Mutations in a nanobody against an ArsR family regulator

The target was an ArsR family transcriptional regulator from Cellvibrionales: MNSFSAIADPTRRRIMESLAQGPLSSGEIAGLFQISAPAVSQHLKTLREAGLVQVRIEAQWRIYELDREGVDKLVAWVSMLGSSEMAGCDYRKHY

The starting nanobody, numbered sequentially along its chain, was: DVQLQASGGGSVQAGGSLRLSCVASQNIDSFIAIGWYRQVPGSQRERVALILKGKIFYAGSVEGRFTISRDNAKNSIYLQMNNLKPEDSAVYYCRALLELIYWGQGTQVTVSS

Modelled complex:
Amino acid sequence: MNSFSAIADPTRRRIMESLAQGPLSSGEIAGLFQISAPAVSQHLKTLREAGLVQVRIEAQWRIYELDREGVDKLVAWVSMLGSSEMAGCDYRKHY
Amino acid sequence: DVQLQASGGGSVQAGGSLRLSCVASQNIDSFIAIGWYRQVPGSQRERVALILKGKIFYAGSVEGRFTISRDNAKNSIYLQMNNLKPEDSAVYYCRALLELIYWGQGTQVTVSS
Repeated sequence: MNSFSAIADPTRRRIMESLAQGPLSSGEIAGLFQISAPAVSQHLKTLREAGLVQVRIEAQWRIYELDREGVDKLVAWVSMLGSSEMAGCDYRKHY
Repeated sequence: DVQLQASGGGSVQAGGSLRLSCVASQNIDSFIAIGWYRQVPGSQRERVALILKGKIFYAGSVEGRFTISRDNAKNSIYLQMNNLKPEDSAVYYCRALLELIYWGQGTQVTVSS
């Protein structure tokens, strides 16, 4: 699943916003959003396959954090859309 | 808004003990999770000990040596660190999870060989 499809879901966006503040285990995510463990697992799988989160295994813990490369790609795309406002240049007319 | 104040760090020789304290600005009964993390310069913060909905978890490298506890009446959590090793040297942070993640200021732990 590509990153845009992955963030279309509001719950997955909220999970990412929380991970921006620091890494969380799947149990912490389940507690924070009051959703079932299978639902959390499916959301995290979708985000991981889209390259937006990554997982570390620490002993018995699955620790999730944002994948900077995937997030940076989204930031670059959004930045490209806004670039036409710079220096009075219409971005669309150059392409 | 939650403020966390961590203290109790310092220098100790290997084999020694330290006790870290973290005082919260509000009642800790409602926290989803509260725990201790540590960071060596150039590395990511790693989880050391966690209380999550009443269950306690430790990193494998500290199990049997470190004990996390809480005192709800004092809005405090503690990390008792025994049999300290040089590899335990780090800045230690307390963290609370409620509606957001809140971090305390770090407290330095230095263990000399």

All structures and binding effects described here were predicted by computation, not measured.

1. F57->I with E99->F was expected to reduce affinity sharply. In the starting design, CDR2 residue F57 lay against target W61, while E99 in CDR3 only grazed target L32. The mutant could not be placed reliably on the target, and either mutation could have been responsible.

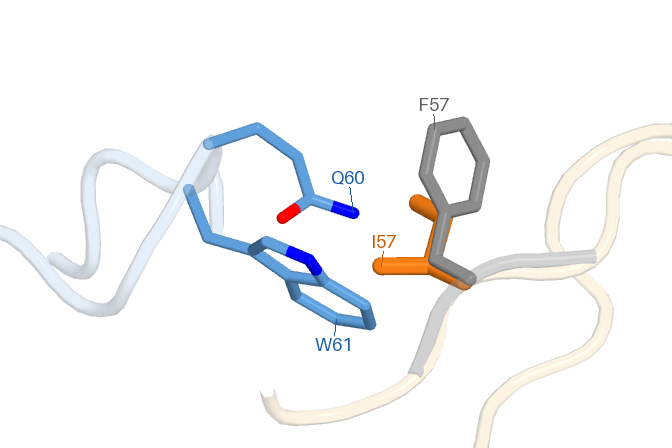
F57->I overlaid on the earlier pose near target Q60 and W61, with the old side chain gray, the new one orange and target residues blue. Each close-up shows one of several predicted models, with close polar atoms joined by dashes; the text goes by what most predictions agree on, which may be fewer bonds.

2. The K53->N mutant was expected to be a much weaker binder. This CDR2 lysine had only brushed target G31, so its contacts did not explain why the shorter, neutral asparagine left no dependable model of the complex.

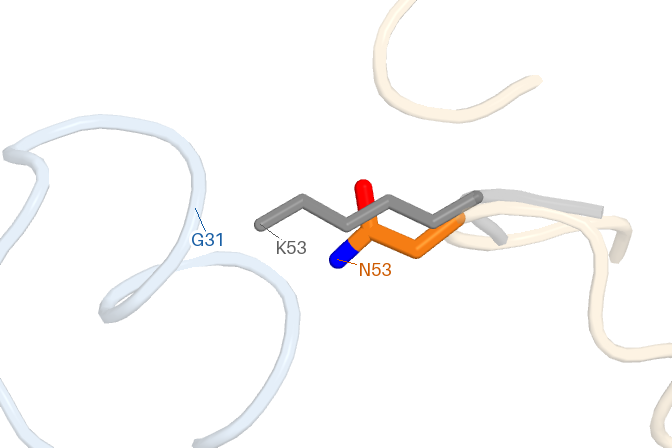
K53->N overlaid on the earlier pose near target G31.

3. Together, L97->I and I101->A in CDR3 were expected to lower affinity greatly. L97 had rested on target L24, E28 and L32, and I101 on target Q21, G22 and L24, with a backbone hydrogen bond to Q21. Reshaping one side chain and truncating the other may have loosened the packing around L24.

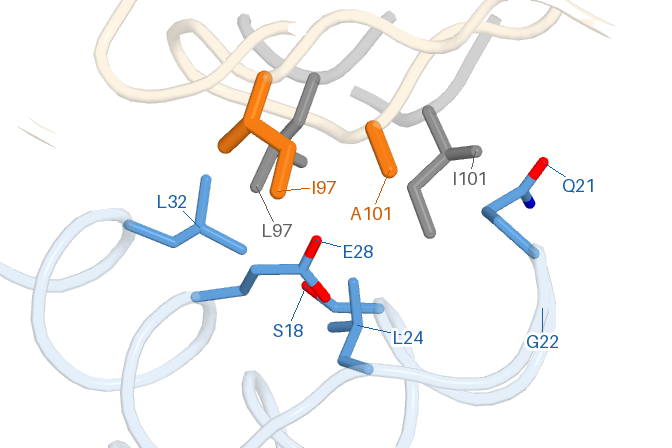
L97->I and I101->A with target S18, Q21, G22, L24, E28 and L32.

4. L98->V was expected to give a far weaker binder. The CDR3 leucine had made only glancing contact with target L32, too little to account for the result. The β-branched valine might have altered the loop's conformation.

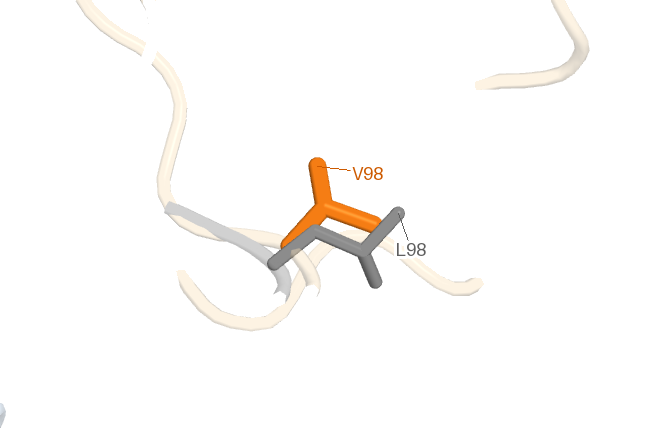
L98->V overlaid on the earlier pose, with no target residue close enough to draw.

5. L50->F was expected to enhance affinity. Like the leucine, the CDR2 phenylalanine leaned on target W61, and its ring may have offered the indole a broader surface. Binder R47 also gained contact with target I63, and binder L100 with target Q21. This mutant became the parent sequence.

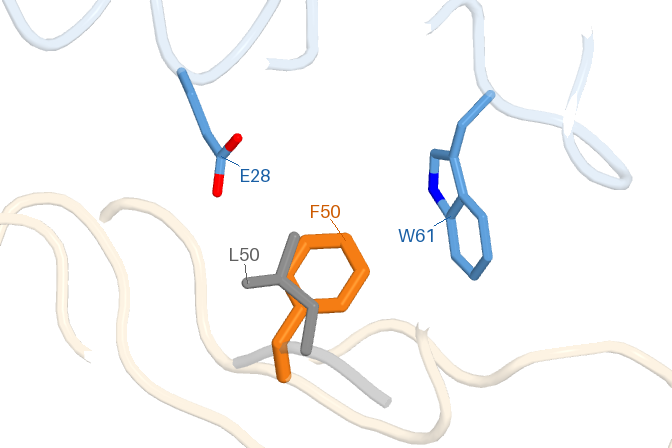
L50->F with target E28 and W61.

6. Combining F57->I, Y58->W, L98->G and L100->H was expected to reduce affinity severely. In CDR2, F57 had touched target W61 and the Y58 backbone had hydrogen-bonded to target Q60. In CDR3, L98 had skimmed target L32 and L100 had met target Q21. With both loops altered and the binding orientation unresolved, no single cause emerged.

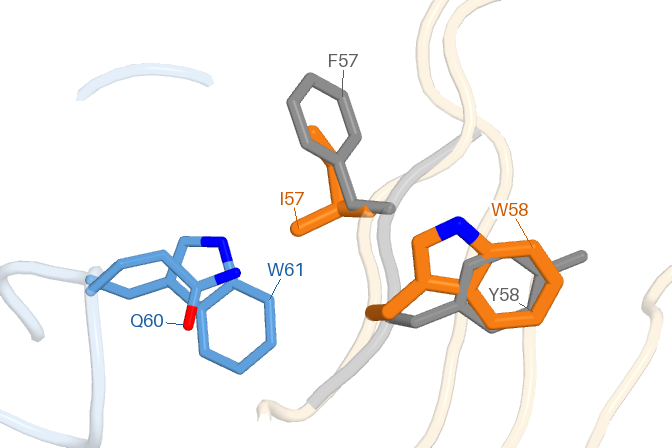
F57->I and Y58->W overlaid on the earlier pose near target Q60 and W61.

7. A mutant carrying F50->L, Y58->L, R95->K and L100->F was expected to be a much weaker binder. It undid the F50 gain and changed binder residues adjoining target Q60 and Q21. CDR3 residue R95 had formed a salt bridge with target E28 and a hydrogen bond to the target P23 backbone. Lysine kept the charge but may have been unable to bridge both partners.

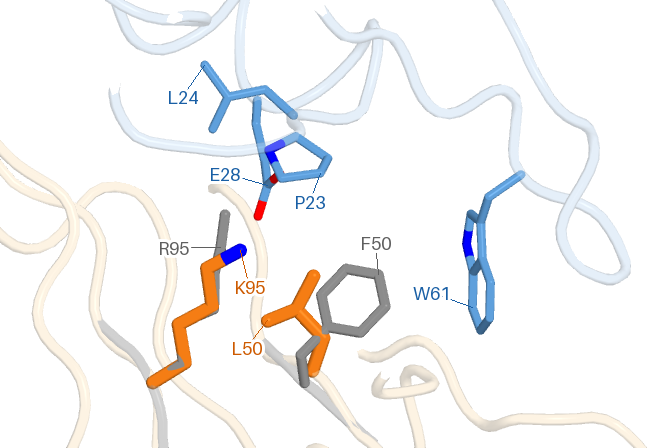
R95->K and F50->L overlaid on the earlier pose near target P23, L24, E28 and W61.

8. On its own, L97->F was expected to cause a large drop in affinity. The leucine had fitted against target L24, E28 and L32, and the mutant found no convincing placement. The bulkier ring may have been hard to accommodate with the surrounding binder residues unchanged.

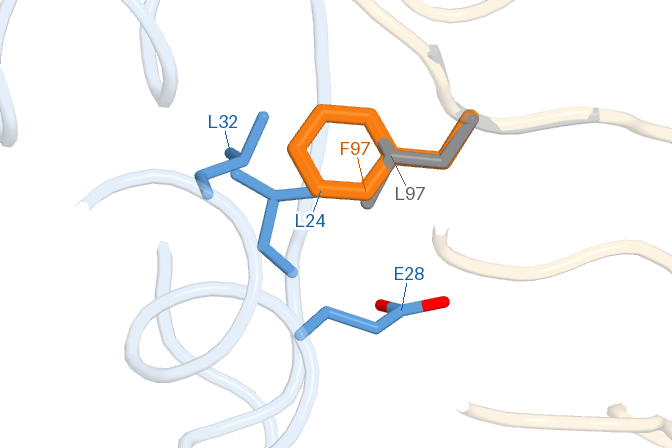
L97->F overlaid on the earlier pose near target L24, E28 and L32.

9. Pairing L52->F with Y58->F was expected to make a far weaker binder. CDR2 residue L52 had sat against target G27 and E28, where a ring may have crowded the helix. Binder Y58 had bonded to target Q60 through its backbone, which did not require the lost hydroxyl, but the mutations were not separated.

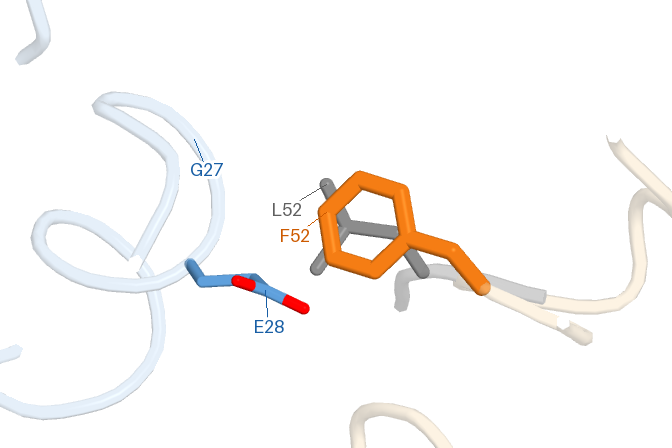
L52->F with target G27 and E28.

10. Affinity was expected to fall steeply with Y58->I and I101->D. Binder I101 had covered target Q21, G22 and L24, and aspartate probably suited this uncharged patch poorly, since burying a carboxylate is costly. The change at binder position 58, beside target Q60, may also have contributed.

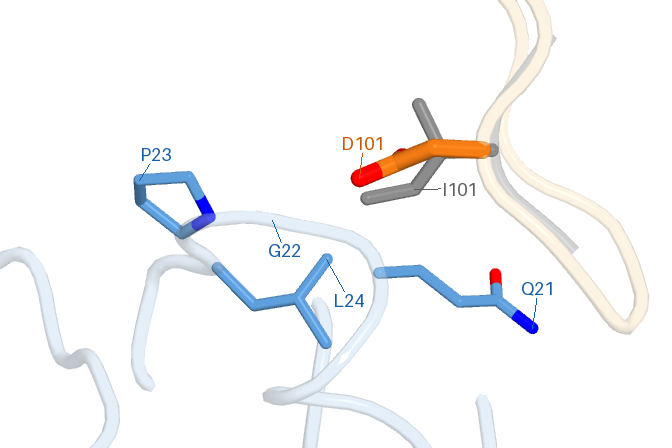
I101->D overlaid on the earlier pose near target Q21, G22, P23 and L24.

11. The mutant with F50->L, L52->M, F57->S and L100->D was expected to be a much weaker binder. It removed both phenylalanines from target W61, put a flexible methionine by target G27 and E28, and brought a charge near target Q21. The model was too uncertain to show which mattered.

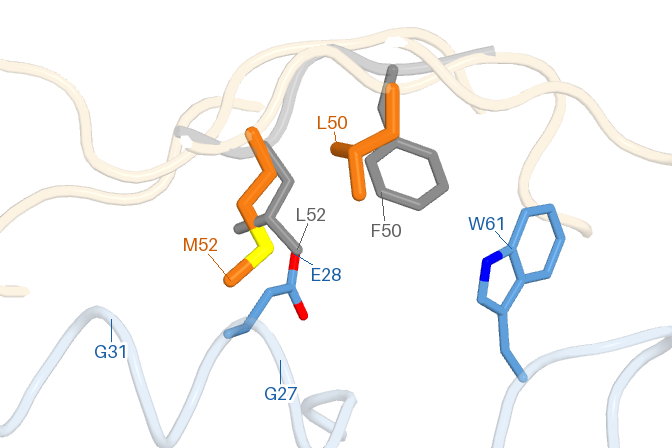
L52->M and F50->L overlaid on the earlier pose near target G27, E28, G31 and W61.

12. F50->Y with R95->H was expected to reduce affinity drastically. Tyrosine added a hydroxyl to the ring beside target W61. Histidine, shorter than arginine and mostly neutral, probably could not maintain the links to target E28 and P23, although its effect was not isolated.

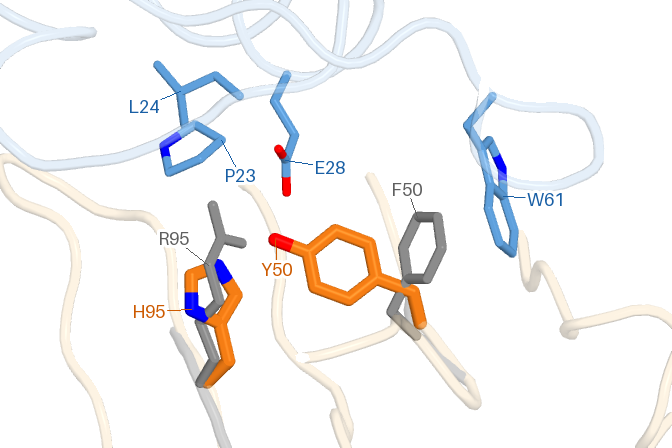
R95->H and F50->Y overlaid on the earlier pose near target P23, L24, E28 and W61.

13. A33->S, F57->D, L97->F and E99->P together were expected to give a stronger binder. In CDR1, S33 kept alanine's contact with target E28 and added a hydrogen bond to it. Binder D57 stayed against target W61, and F97 against target L24, E28 and L32. P99 made a backbone hydrogen bond to target Q21, whereas E99 had only grazed target L32. Since L97->F alone had been unfavorable, its effect apparently depended on context, perhaps on proline reshaping CDR3. All four mutations entered the parent sequence.

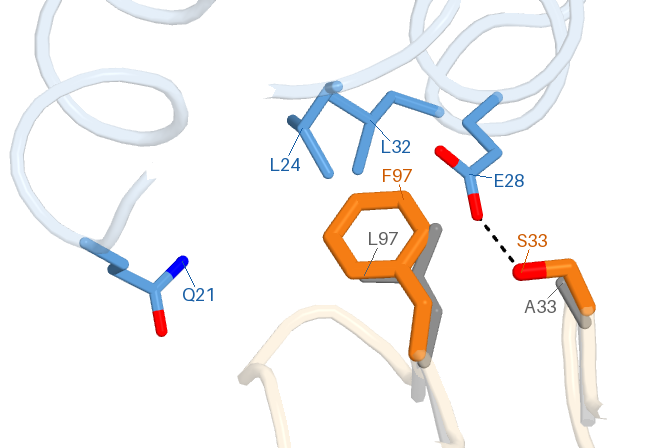
L97->F and A33->S with target Q21, L24, E28 and L32.

14. L52->V with D57->S was expected to enhance affinity. The smaller valine preserved contact with target G27 and E28, while serine remained against target W61 and gained a hydrogen bond to it. Binder I32 picked up contact with target E28, and binder L100 lost its contact with target Q21. Compact side chains may have let CDR2 settle more snugly. Both mutations were carried forward.

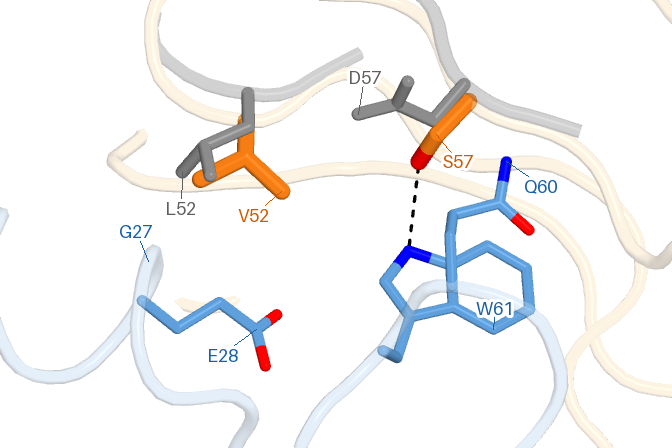
L52->V and D57->S with target G27, E28, Q60 and W61.

15. With I32->V, V52->H, S57->Y and F97->L, the nanobody was expected to be a far weaker binder. The mutations shrank binder I32, which had touched target E28, G31 and L32, and F97, which had touched target L24, E28 and L32. They also put rings by target G27 and W61, removing the serine hydroxyl. Lost packing or crowding could each explain the absence of a credible complex.

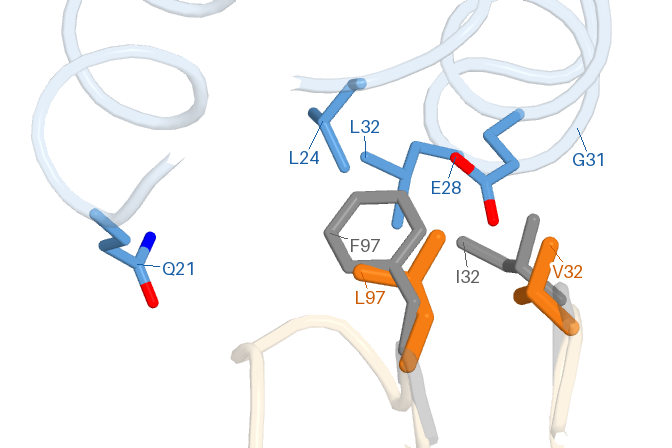
F97->L and I32->V with target Q21, L24, E28, G31 and L32.

16. A59->P and R95->I were expected to reduce affinity greatly. The CDR2 proline kept alanine's contact with target W61, but I95 had no consistent contact with the target. Losing arginine's salt bridge to target E28 and hydrogen bond to target P23 was the likelier cause.

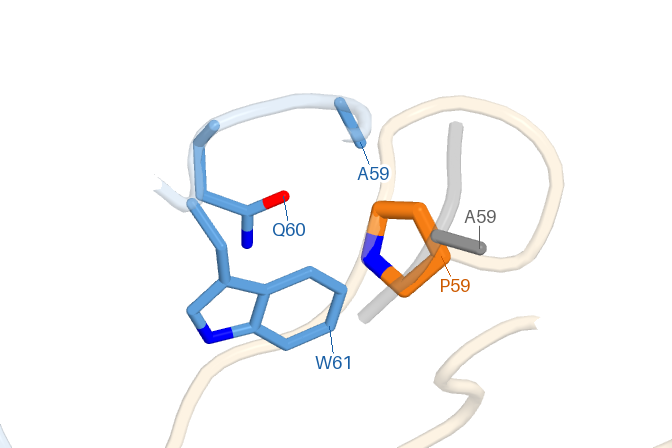
Binder A59->P with target A59, Q60 and W61.

Mutant 14 was the best overall and was expected to be a much stronger binder than the starting nanobody. It carried A33->S, L50->F, L52->V, F57->S, L97->F and E99->P: DVQLQASGGGSVQAGGSLRLSCVASQNIDSFISIGWYRQVPGSQRERVAFIVKGKISYAGSVEGRFTISRDNAKNSIYLQMNNLKPEDSAVYYCRAFLPLIYWGQGTQVTVSS

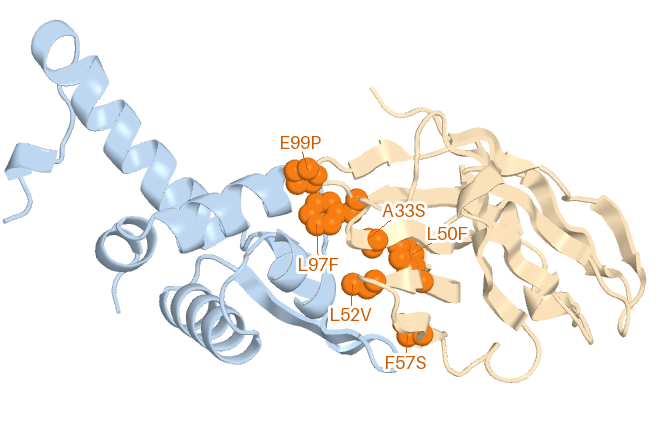
The final complex, with the target pale blue, the binder pale orange and side chains that differ from the start as orange spheres.

The predictions favored a binder that surrounded target E28 with polar partners: salt bridges from R47 and R95, and a hydrogen bond from S33. Around these, they favored hydrophobic side chains on the target's L24 and G27–L32 helix, supplied by binder I32, V52, F97 and I101. The backbones of binder P99 and I101 hydrogen-bonded to target Q21.

Target W61 was the other anchor, met by binder R47, A59 and S57, whose small polar side chain served in place of a ring. Phenylalanine was favored over leucine at binder position 50 when introduced, although it was not among the final model's contacts.

The predictions argued against replacing binder R95, placing rings at position 52, and shortening or charging I101, though these were only tried alongside other mutations. They also disfavored K53->N and L98->V despite minimal contacts, and accepted F97 only with accompanying changes. Binder E46 remained near the like-charged target E58, a possible repulsion that no mutant tested.